# Side-chain requirements of a nanobody against a Sebaldella pleckstrin homology domain

The starting design was a 123-residue nanobody (VHH) that lay along a strand of its target, a bacterial pleckstrin homology domain-containing protein from Sebaldella. All structures and outcomes described here are predictions from models, and none was tested by experiment. Residues are numbered sequentially along each chain, not by an antibody scheme.

Target sequence: MKETIVARIRGLKESNPELFKDKVEFLMVEDEELLRTYQTSKEIIILTTKRIIFVEILGMTGKTQEYRSISYSRINSFSVETAGTFDFESKVRLWIFDSGVYELEFAKNTDIKPLLRIIGRNSL

Starting nanobody: QVQLVESGGGLVQAGGSLRLSCAASGSITNIYAMGWYRQAPGKERELVAAILDDGRTLYADSVKGRFTISRDNAKNTVYLQMNSLKPEDTAVYYCNFVLLSSEPGVEIYIIYWGKGTPVTVSS

Backbone model:
């Protein structure tokens, strides 16, 4: 299992998936649906029925974007660190087979239970 | 780096036609998709049309039968032929190119956006 940290995202808050429907249309496959999204000012995490997509806005002008598409089947394991309940700051780590570790830190009062259920249902 | 230059926008009367062009400069390989989006004042940017590397096309319901997307791979150029234009088509039109690369366990899409070309359809 690779232990290299590939991405570290801080301050994630849940957002409205409808804002991204047209933006992801080009890569959606048959029977794939948007479920949840979480974002910062420059990063977006999109969970669908089939995969997790990491979006990063690149450069000073915002004219370039990177979408990293990872099937749930590539998630070897995940962990959750929280200071009590899931309504406080939480850190989720995803170990991605043959890629590395994605560290996701969520802002206070961000409900991460839906994200955890989606990943758990589809990767285990 | 890839730069996209849109052209062909402008003012046209309802019922008229325009052809938008978007050419990519720079070294470009592995094009997964090319597309046209539009943004009207006070609205979110929306997909108008896309053409994928296998030739499949996608159209917004509002433009089906009136707009046609096409490409010239030798020139790294995507086109949008807009016929039977309506005032509701007034917007800034943006092209994009989507490039695909892969790393172990990850598919990576790099999306380049143009700066936009305004289209105004008068009644």
């Amino acid at each position: 299992m690779k232990e290299t940290i590939v991405a570290r995202i801080r301050g994630l808050k849940e957002s409205n998936p409808e804002l991204f429907k047209d933006k992801v249309e080009f890569l959606m496959v048959e029977d794939e649906e948007l479920l949840r999204t979480y974002q910062t000012s420059k990063e977006i995490i999109i969970l669908t029925t089939k995969r997790i997509i990491f979006v990063e806005i690149l450069g000073m002008t915002g004219k370039t974007q990177e979408y990293r598409s990872i099937s749930y089947s590539r998630i070897n394991s995940f962990s959750v660190e929280t200071a009590g309940t899931f309504d406080f700051e939480s850190k989720v780590r995803l170990w991605i087979f043959d890629s590395g570790v994605y560290e996701l830190e969520f802002a206070k009062n961000t409900d991460i239970k839906p994200l955890l259920r989606i990943i758990g249902r589809n990767s285990l | 780096q890839v730069q996209l230059v849109e052209s062909g926008g402008g003012l046209v009367q309802a019922g008229g036609s325009l052809r938008l062009s978007c050419a990519a400069s720079g070294s470009i390989t592995n094009i997964y998709a090319m597309g046209w989006y539009r943004q009207a004042p006070g609205k979110e940017r929306e997909l108008v049309a896309a053409i994928l590397d296998d030739g499949r096309t996608l159209y917004a319901d509002s433009v089906k039968g009136r707009f046609t997307i096409s490409r010239d791979n030798a020139k790294n150029t995507v086109y949008l032929q807009m016929n039977s234009l309506k005032p509701e088509d007034t917007a800034v039109y943006y092209c994009n190119f989507v490039l695909l690369s892969s790393e172990p366990g990850v598919e990576i899409y790099i999306i380049y956006w143009g700066k936009g070309t305004p289209v105004t359809v008068s009644s």

The binder's CDR3 and adjoining framework paired with the target strand, with backbone hydrogen bonds running from binder Glu107, Tyr109, Ile111 and Trp113 to target Ser69, Tyr67, Gln65 and Lys63, respectively. Binder Tyr32, Val98, Tyr109 and Ile111 gathered around Phe26 on a target helix, while framework Leu47 met target Asp22 and Glu25. Binder Glu103 formed a salt bridge with target Arg68. Each variant was compared with its parent, the best design up to that point.

## CDR1 and CDR2 at the target helix

With phenylalanine in place of Tyr32 in CDR1, predicted affinity was gained. The tyrosine had rested on target Phe26, and the phenylalanine reached Leu27 as well. Removing the hydroxyl probably suited the ring to this nonpolar patch. This variant became the parent.

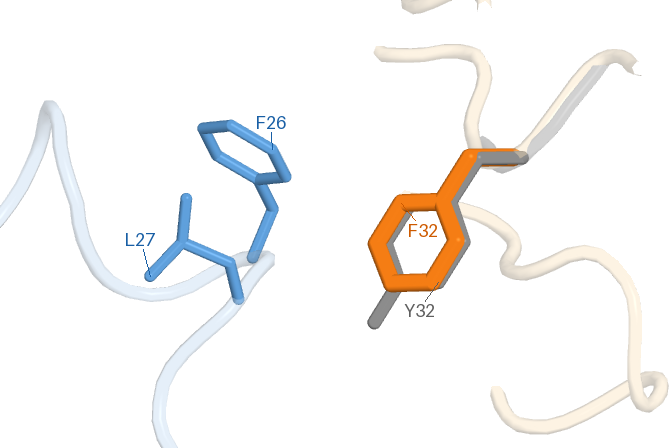
Phenylalanine (orange) in place of binder Tyr32 (gray), with target Phe26 and Leu27 (blue). Dashes in these pictures mark polar contacts in a single prediction; the text counts only contacts that most of the models share.

Isoleucine in place of Leu58 in CDR2 was essentially neutral for predicted binding. Both isomers lay against target Glu25, so the position of the branch seemed to matter little. The parent kept its leucine.

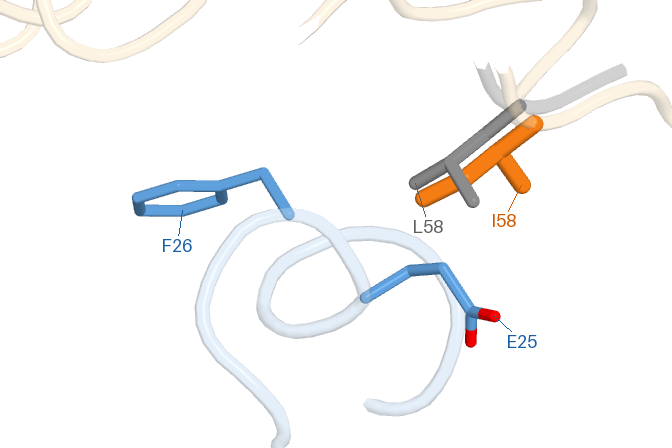
Isoleucine in place of binder Leu58, beside target Glu25 and Phe26.

Given tryptophan in place of Leu58, the binder was predicted to hold the target much more loosely. No reliable bound arrangement emerged, so no new contacts could be read. The indole may have been too bulky for the space leucine occupied beside target Glu25.

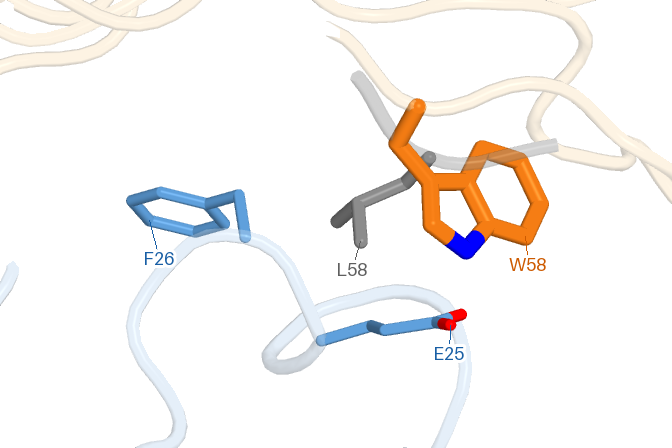
Tryptophan in place of binder Leu58, near target Glu25 and Phe26.

## CDR3 and the target sheet

The consequence of tryptophan in place of Val106 in CDR3 was a gain in predicted binding. Valine had touched target Arg68 and Ile70. Tryptophan kept both, added Phe54, Ser69, Ile96 and Tyr102, and hydrogen-bonded to Ser99. Elsewhere, binder Glu107 gained a salt bridge with target Arg51, while binder Pro104 left target Asp98. The indole apparently covered a largely hydrophobic site that valine had only begun to fill, and it was carried forward.

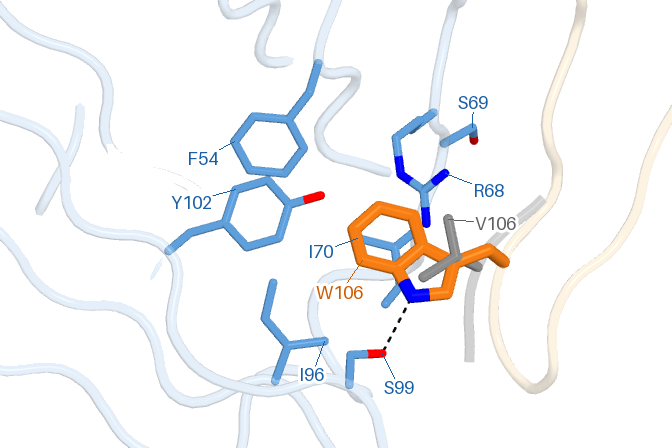
Tryptophan in place of binder Val106, among target Phe54, Arg68, Ile70, Ile96, Ser99 and Tyr102.

A variant with asparagine in place of Arg56, isoleucine in place of Leu58 and isoleucine in place of Trp106 was predicted to perform worse than the parent. In CDR2, position 56 lost its faint contact with target Met28, and position 58 only grazed target Glu25. Ile106 retained just target Arg68 and Ile70, and binder Glu103 lost its salt bridge. The smaller footprint at 106 was a plausible cause, though the edits were not separated.

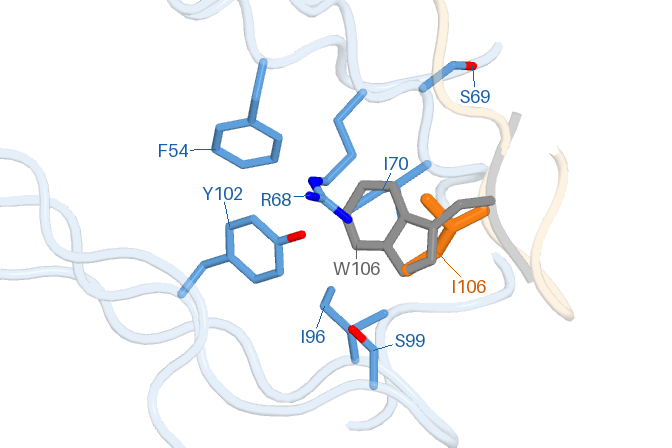
Isoleucine in place of binder Trp106, with target Phe54, Arg68, Ile70, Ile96, Ser99 and Tyr102.

As a result of proline in place of Ile110, much predicted affinity was lost. Isoleucine had lain against target Glu66, whereas proline only brushed Gln65 and Glu66, and binder Glu107 lost its salt bridge to target Arg51. Proline restricts the backbone and lacks an amide hydrogen, so it probably distorted the paired strand.

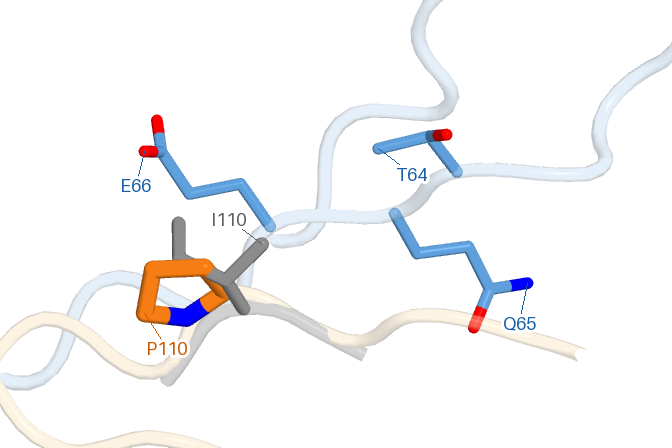
Proline in place of binder Ile110, opposite target Thr64, Gln65 and Glu66.

Leucine in place of Gly105 hurt predicted binding. Glycine had skimmed target Ser69, Ile70 and Arg74. Leucine settled against target Arg74 and Phe97, but neighbouring binder Trp106 no longer packed against target Ser99. The loop may have needed glycine's small size or backbone freedom more than it needed new contacts.

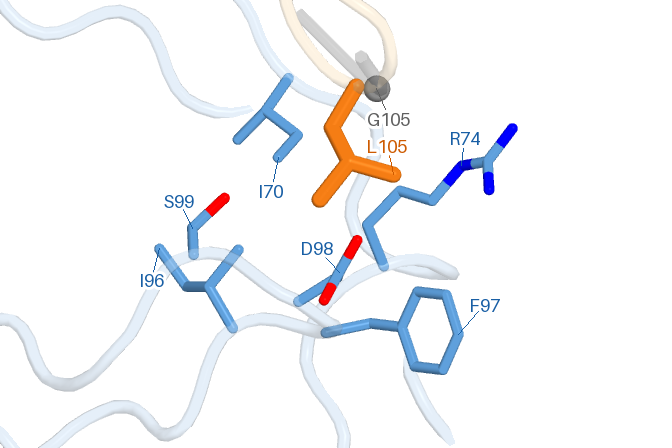
Leucine in place of binder Gly105, near target Ile70, Arg74 and Phe97.

## The helix face and the paired strand

With asparagine in place of Leu58, the binder was expected to bind far more weakly. Asparagine made no lasting contact with the target, and binder Leu47 also came away from target Glu25. Easing the like-charge proximity of binder Glu46 and target Asp22 did not compensate. Taken with the isoleucine and tryptophan results, this suggested that position 58 needed a medium-sized aliphatic group to lie along the methylene groups of Glu25.

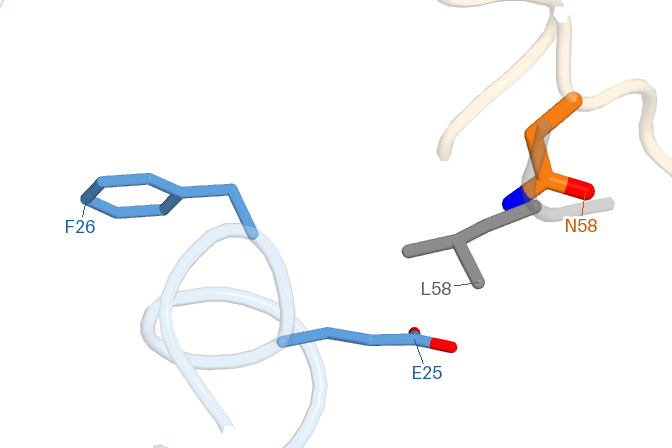
Asparagine in place of binder Leu58, beside target Glu25 and Phe26.

Combining isoleucine in place of Trp106, lysine in place of Ile110 and valine in place of Ile111 brought a predicted loss in binding. Lys110 added a salt bridge with target Glu66, but Ile106 touched only target Ile70 and Ser99, and the bridge from binder Glu107 to target Arg51 disappeared. Val111 kept its backbone hydrogen bond while losing target Phe26. The new charge pair did not rescue the combination, and its own value remained unknown.

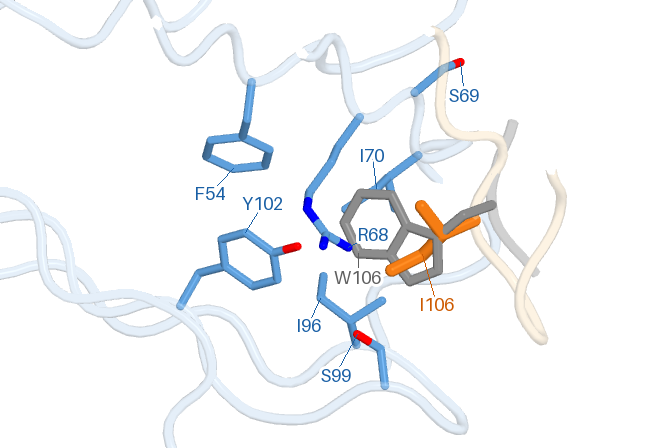
Isoleucine in place of binder Trp106, facing target Phe54, Ile70, Ile96, Ser99 and Tyr102.

The variant with methionine in place of Tyr109 fared far worse than the parent in the predictions. Methionine kept the contacts with target Phe26, Leu27 and Tyr67 and the backbone bond to Tyr67, so the local contacts did not explain the drop. Farther away, binder Leu47 lost its packing and hydrogen bond with target Asp22. A flexible chain may have braced the binder against the helix less well than a rigid ring.

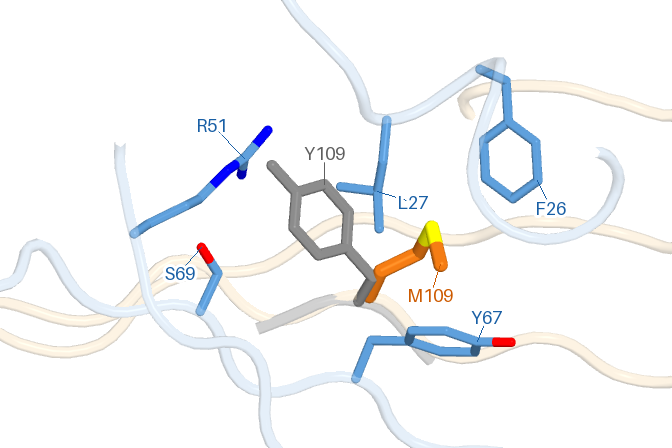
Methionine in place of binder Tyr109, with target Phe26, Leu27 and Tyr67.

Threonine in place of Val98, at the base of CDR3, lowered the computed affinity. Both side chains touched target Phe26, although binder Trp106 lost its packing on target Ser99. Because the two amino acids are similar in shape, the likely cost was a hydroxyl set against a nonpolar ring.

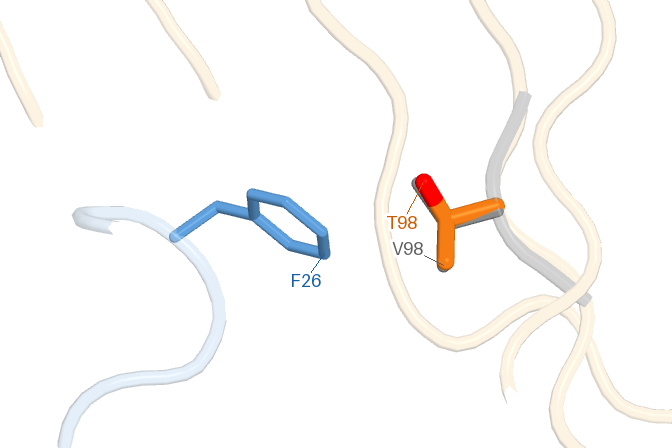
Threonine in place of binder Val98, next to target Phe26.

Together, phenylalanine in place of Trp106, aspartate in place of Glu107 and valine in place of Ile110 hurt predicted binding severely. Phe106 touched only target Arg68. The shorter Asp107 kept the backbone bond to target Ser69 but made no bridge to Arg51, and Val110 merely grazed target Thr64 and Gln65. Binder Glu103 also lost its salt bridge. All three side chains had shrunk, and none could be blamed alone.

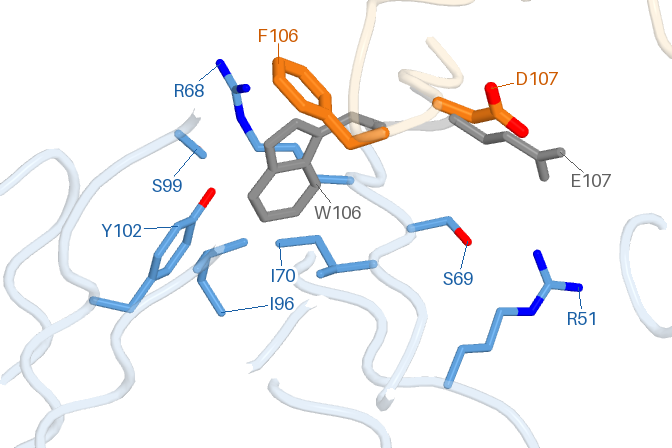
Phenylalanine and aspartate in place of binder Trp106 and Glu107, with target Arg51, Arg68, Ser69 and Ile70.

Once it carried tryptophan in place of Tyr109, tyrosine in place of Ile111 and serine in place of Tyr112, the binder was modelled as binding much more loosely. Trp109 reached target Arg51 and Ile53, and Tyr111 hydrogen-bonded to the backbone of target Lys23, but both positions lost target Phe26. Ser112 kept little of the former contact with target Thr64, and binder Leu47 and Leu58 both left target Glu25. The larger rings may have pushed the helix away, although the serine could also have contributed.

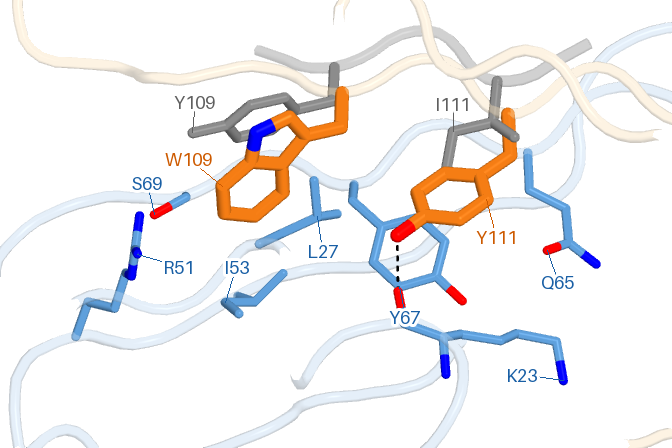
Tryptophan and tyrosine in place of binder Tyr109 and Ile111, with target Lys23, Leu27, Arg51, Ile53 and Tyr67.

## The CDR3 loop around target Ser69

The predicted consequence of proline in place of Glu107 was a large loss of binding. Glutamate had supplied a salt bridge to target Arg51 and a backbone hydrogen bond with target Ser69, and with proline the complex could not be modelled with confidence. Proline has neither the charge nor an amide hydrogen, so both interactions were probably at risk.

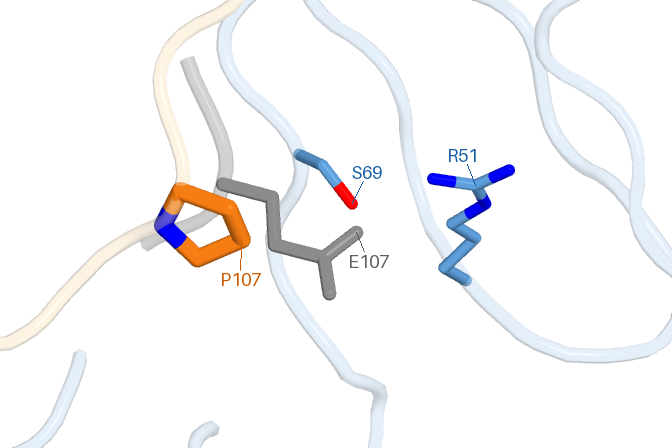
Proline in place of binder Glu107, near target Arg51 and Ser69.

With tryptophan in place of Gly105, the design was predicted to fall behind the parent. Like leucine before it, tryptophan replaced glycine's light contacts with packing on target Arg74 and Phe97. This time binder Glu103 lost its bridge to target Arg68. Both results suggested that bulk here disturbed neighbouring interactions.

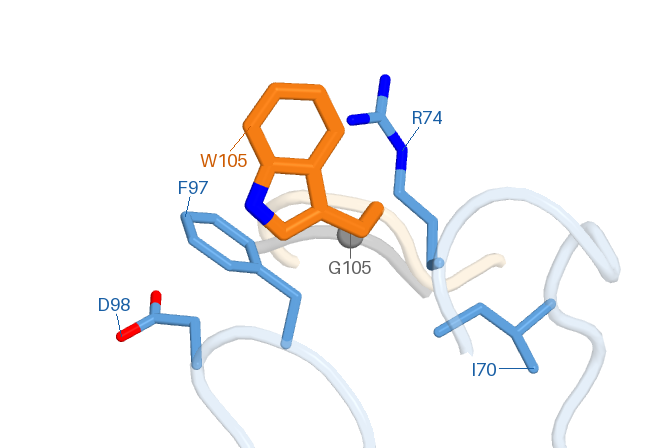
Tryptophan in place of binder Gly105, near target Ile70, Arg74 and Phe97.

As a result of leucine in place of Trp106, predicted affinity declined. Leucine touched target Arg68, Ile70 and Arg74 but gave up Phe54, Ile96, Tyr102 and the hydrogen bond to Ser99. Binder Gly105 gained a backbone bond with target Ser71, while binder Glu103 lost its salt bridge. This single edit supported the inference that the site wanted the indole's breadth, and perhaps its hydrogen bond, beyond hydrophobicity alone.

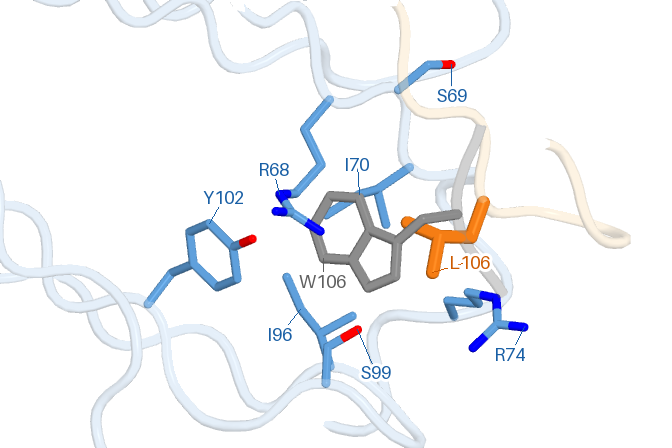
Leucine in place of binder Trp106, with target Arg68, Ile70, Arg74, Ile96, Ser99 and Tyr102.

## The cluster around target Phe26

The combination of isoleucine in place of Leu52, phenylalanine in place of Tyr109 and valine in place of Ile111 helped predicted binding. In CDR2, Ile52 packed against target Phe26, which leucine had only grazed. Phe109 preserved the tyrosine's contacts, suggesting that the hydroxyl was dispensable. Val111 lost target Phe26 but still lay against Tyr67 and kept its backbone bond to Gln65. The cluster may have fitted better as a whole, but no single edit could be credited. All three were kept.

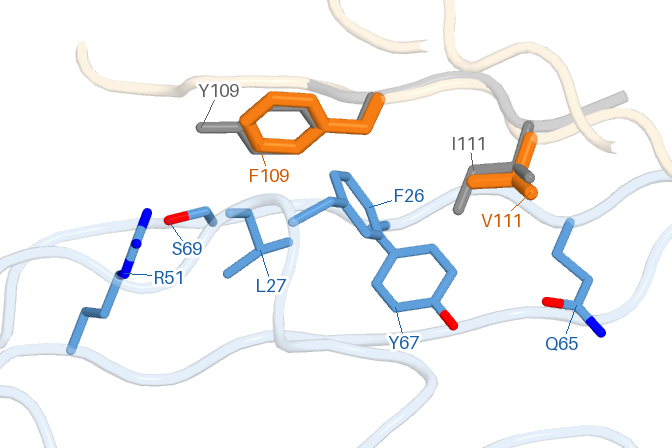
Phenylalanine and valine in place of binder Tyr109 and Ile111, with target Phe26, Leu27, Gln65 and Tyr67.

## What the target asked of a binder

That last variant was the best overall, differing from the start by Phe32, Ile52, Trp106, Phe109 and Val111. It was predicted to bind far better than the starting design, although its modelled interface was only moderately certain.

Final nanobody: QVQLVESGGGLVQAGGSLRLSCAASGSITNIFAMGWYRQAPGKERELVAAIIDDGRTLYADSVKGRFTISRDNAKNTVYLQMNSLKPEDTAVYYCNFVLLSSEPGWEIFIVYWGKGTPVTVSS

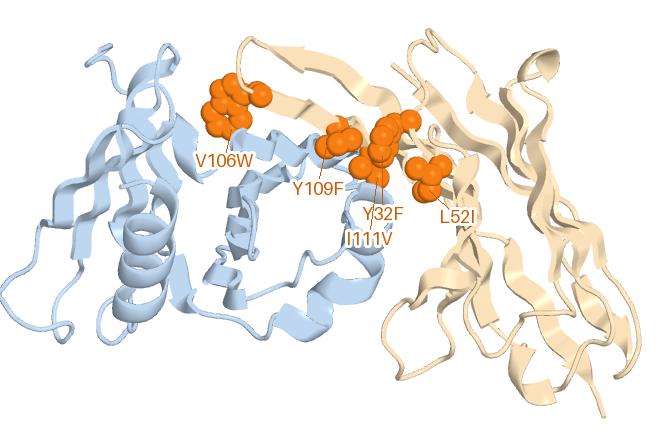
The final complex, with the target in pale blue, the binder in pale orange and the side chains that differ from the start as orange spheres.

The predictions favored a binder that kept its backbone paired with the target from Lys63 to Ser69 and made hydrophobic contacts in two neighbouring regions. At the site formed by target Phe54, Ile70, Ile96, Ser99 and Tyr102, they favored tryptophan at binder position 106 over every smaller residue tried. Glycine was preferred at 105, and the best design retained glutamates at 103 and 107, facing target Arg68 and Arg51.

Around target Phe26, Leu27 and Tyr67, the models favored nonpolar side chains of fitting size: phenylalanine at binder position 32, valine at 98 and, as a set, isoleucine at 52, phenylalanine at 109 and valine at 111. Binder position 58 accepted leucine or isoleucine against target Glu25.

The predictions argued against proline at binder positions 107 and 110, bulk at 105, tryptophan or asparagine at 58, threonine at 98 and methionine at 109. New contacts or charge pairs generally did not pay when they came with the loss of established ones.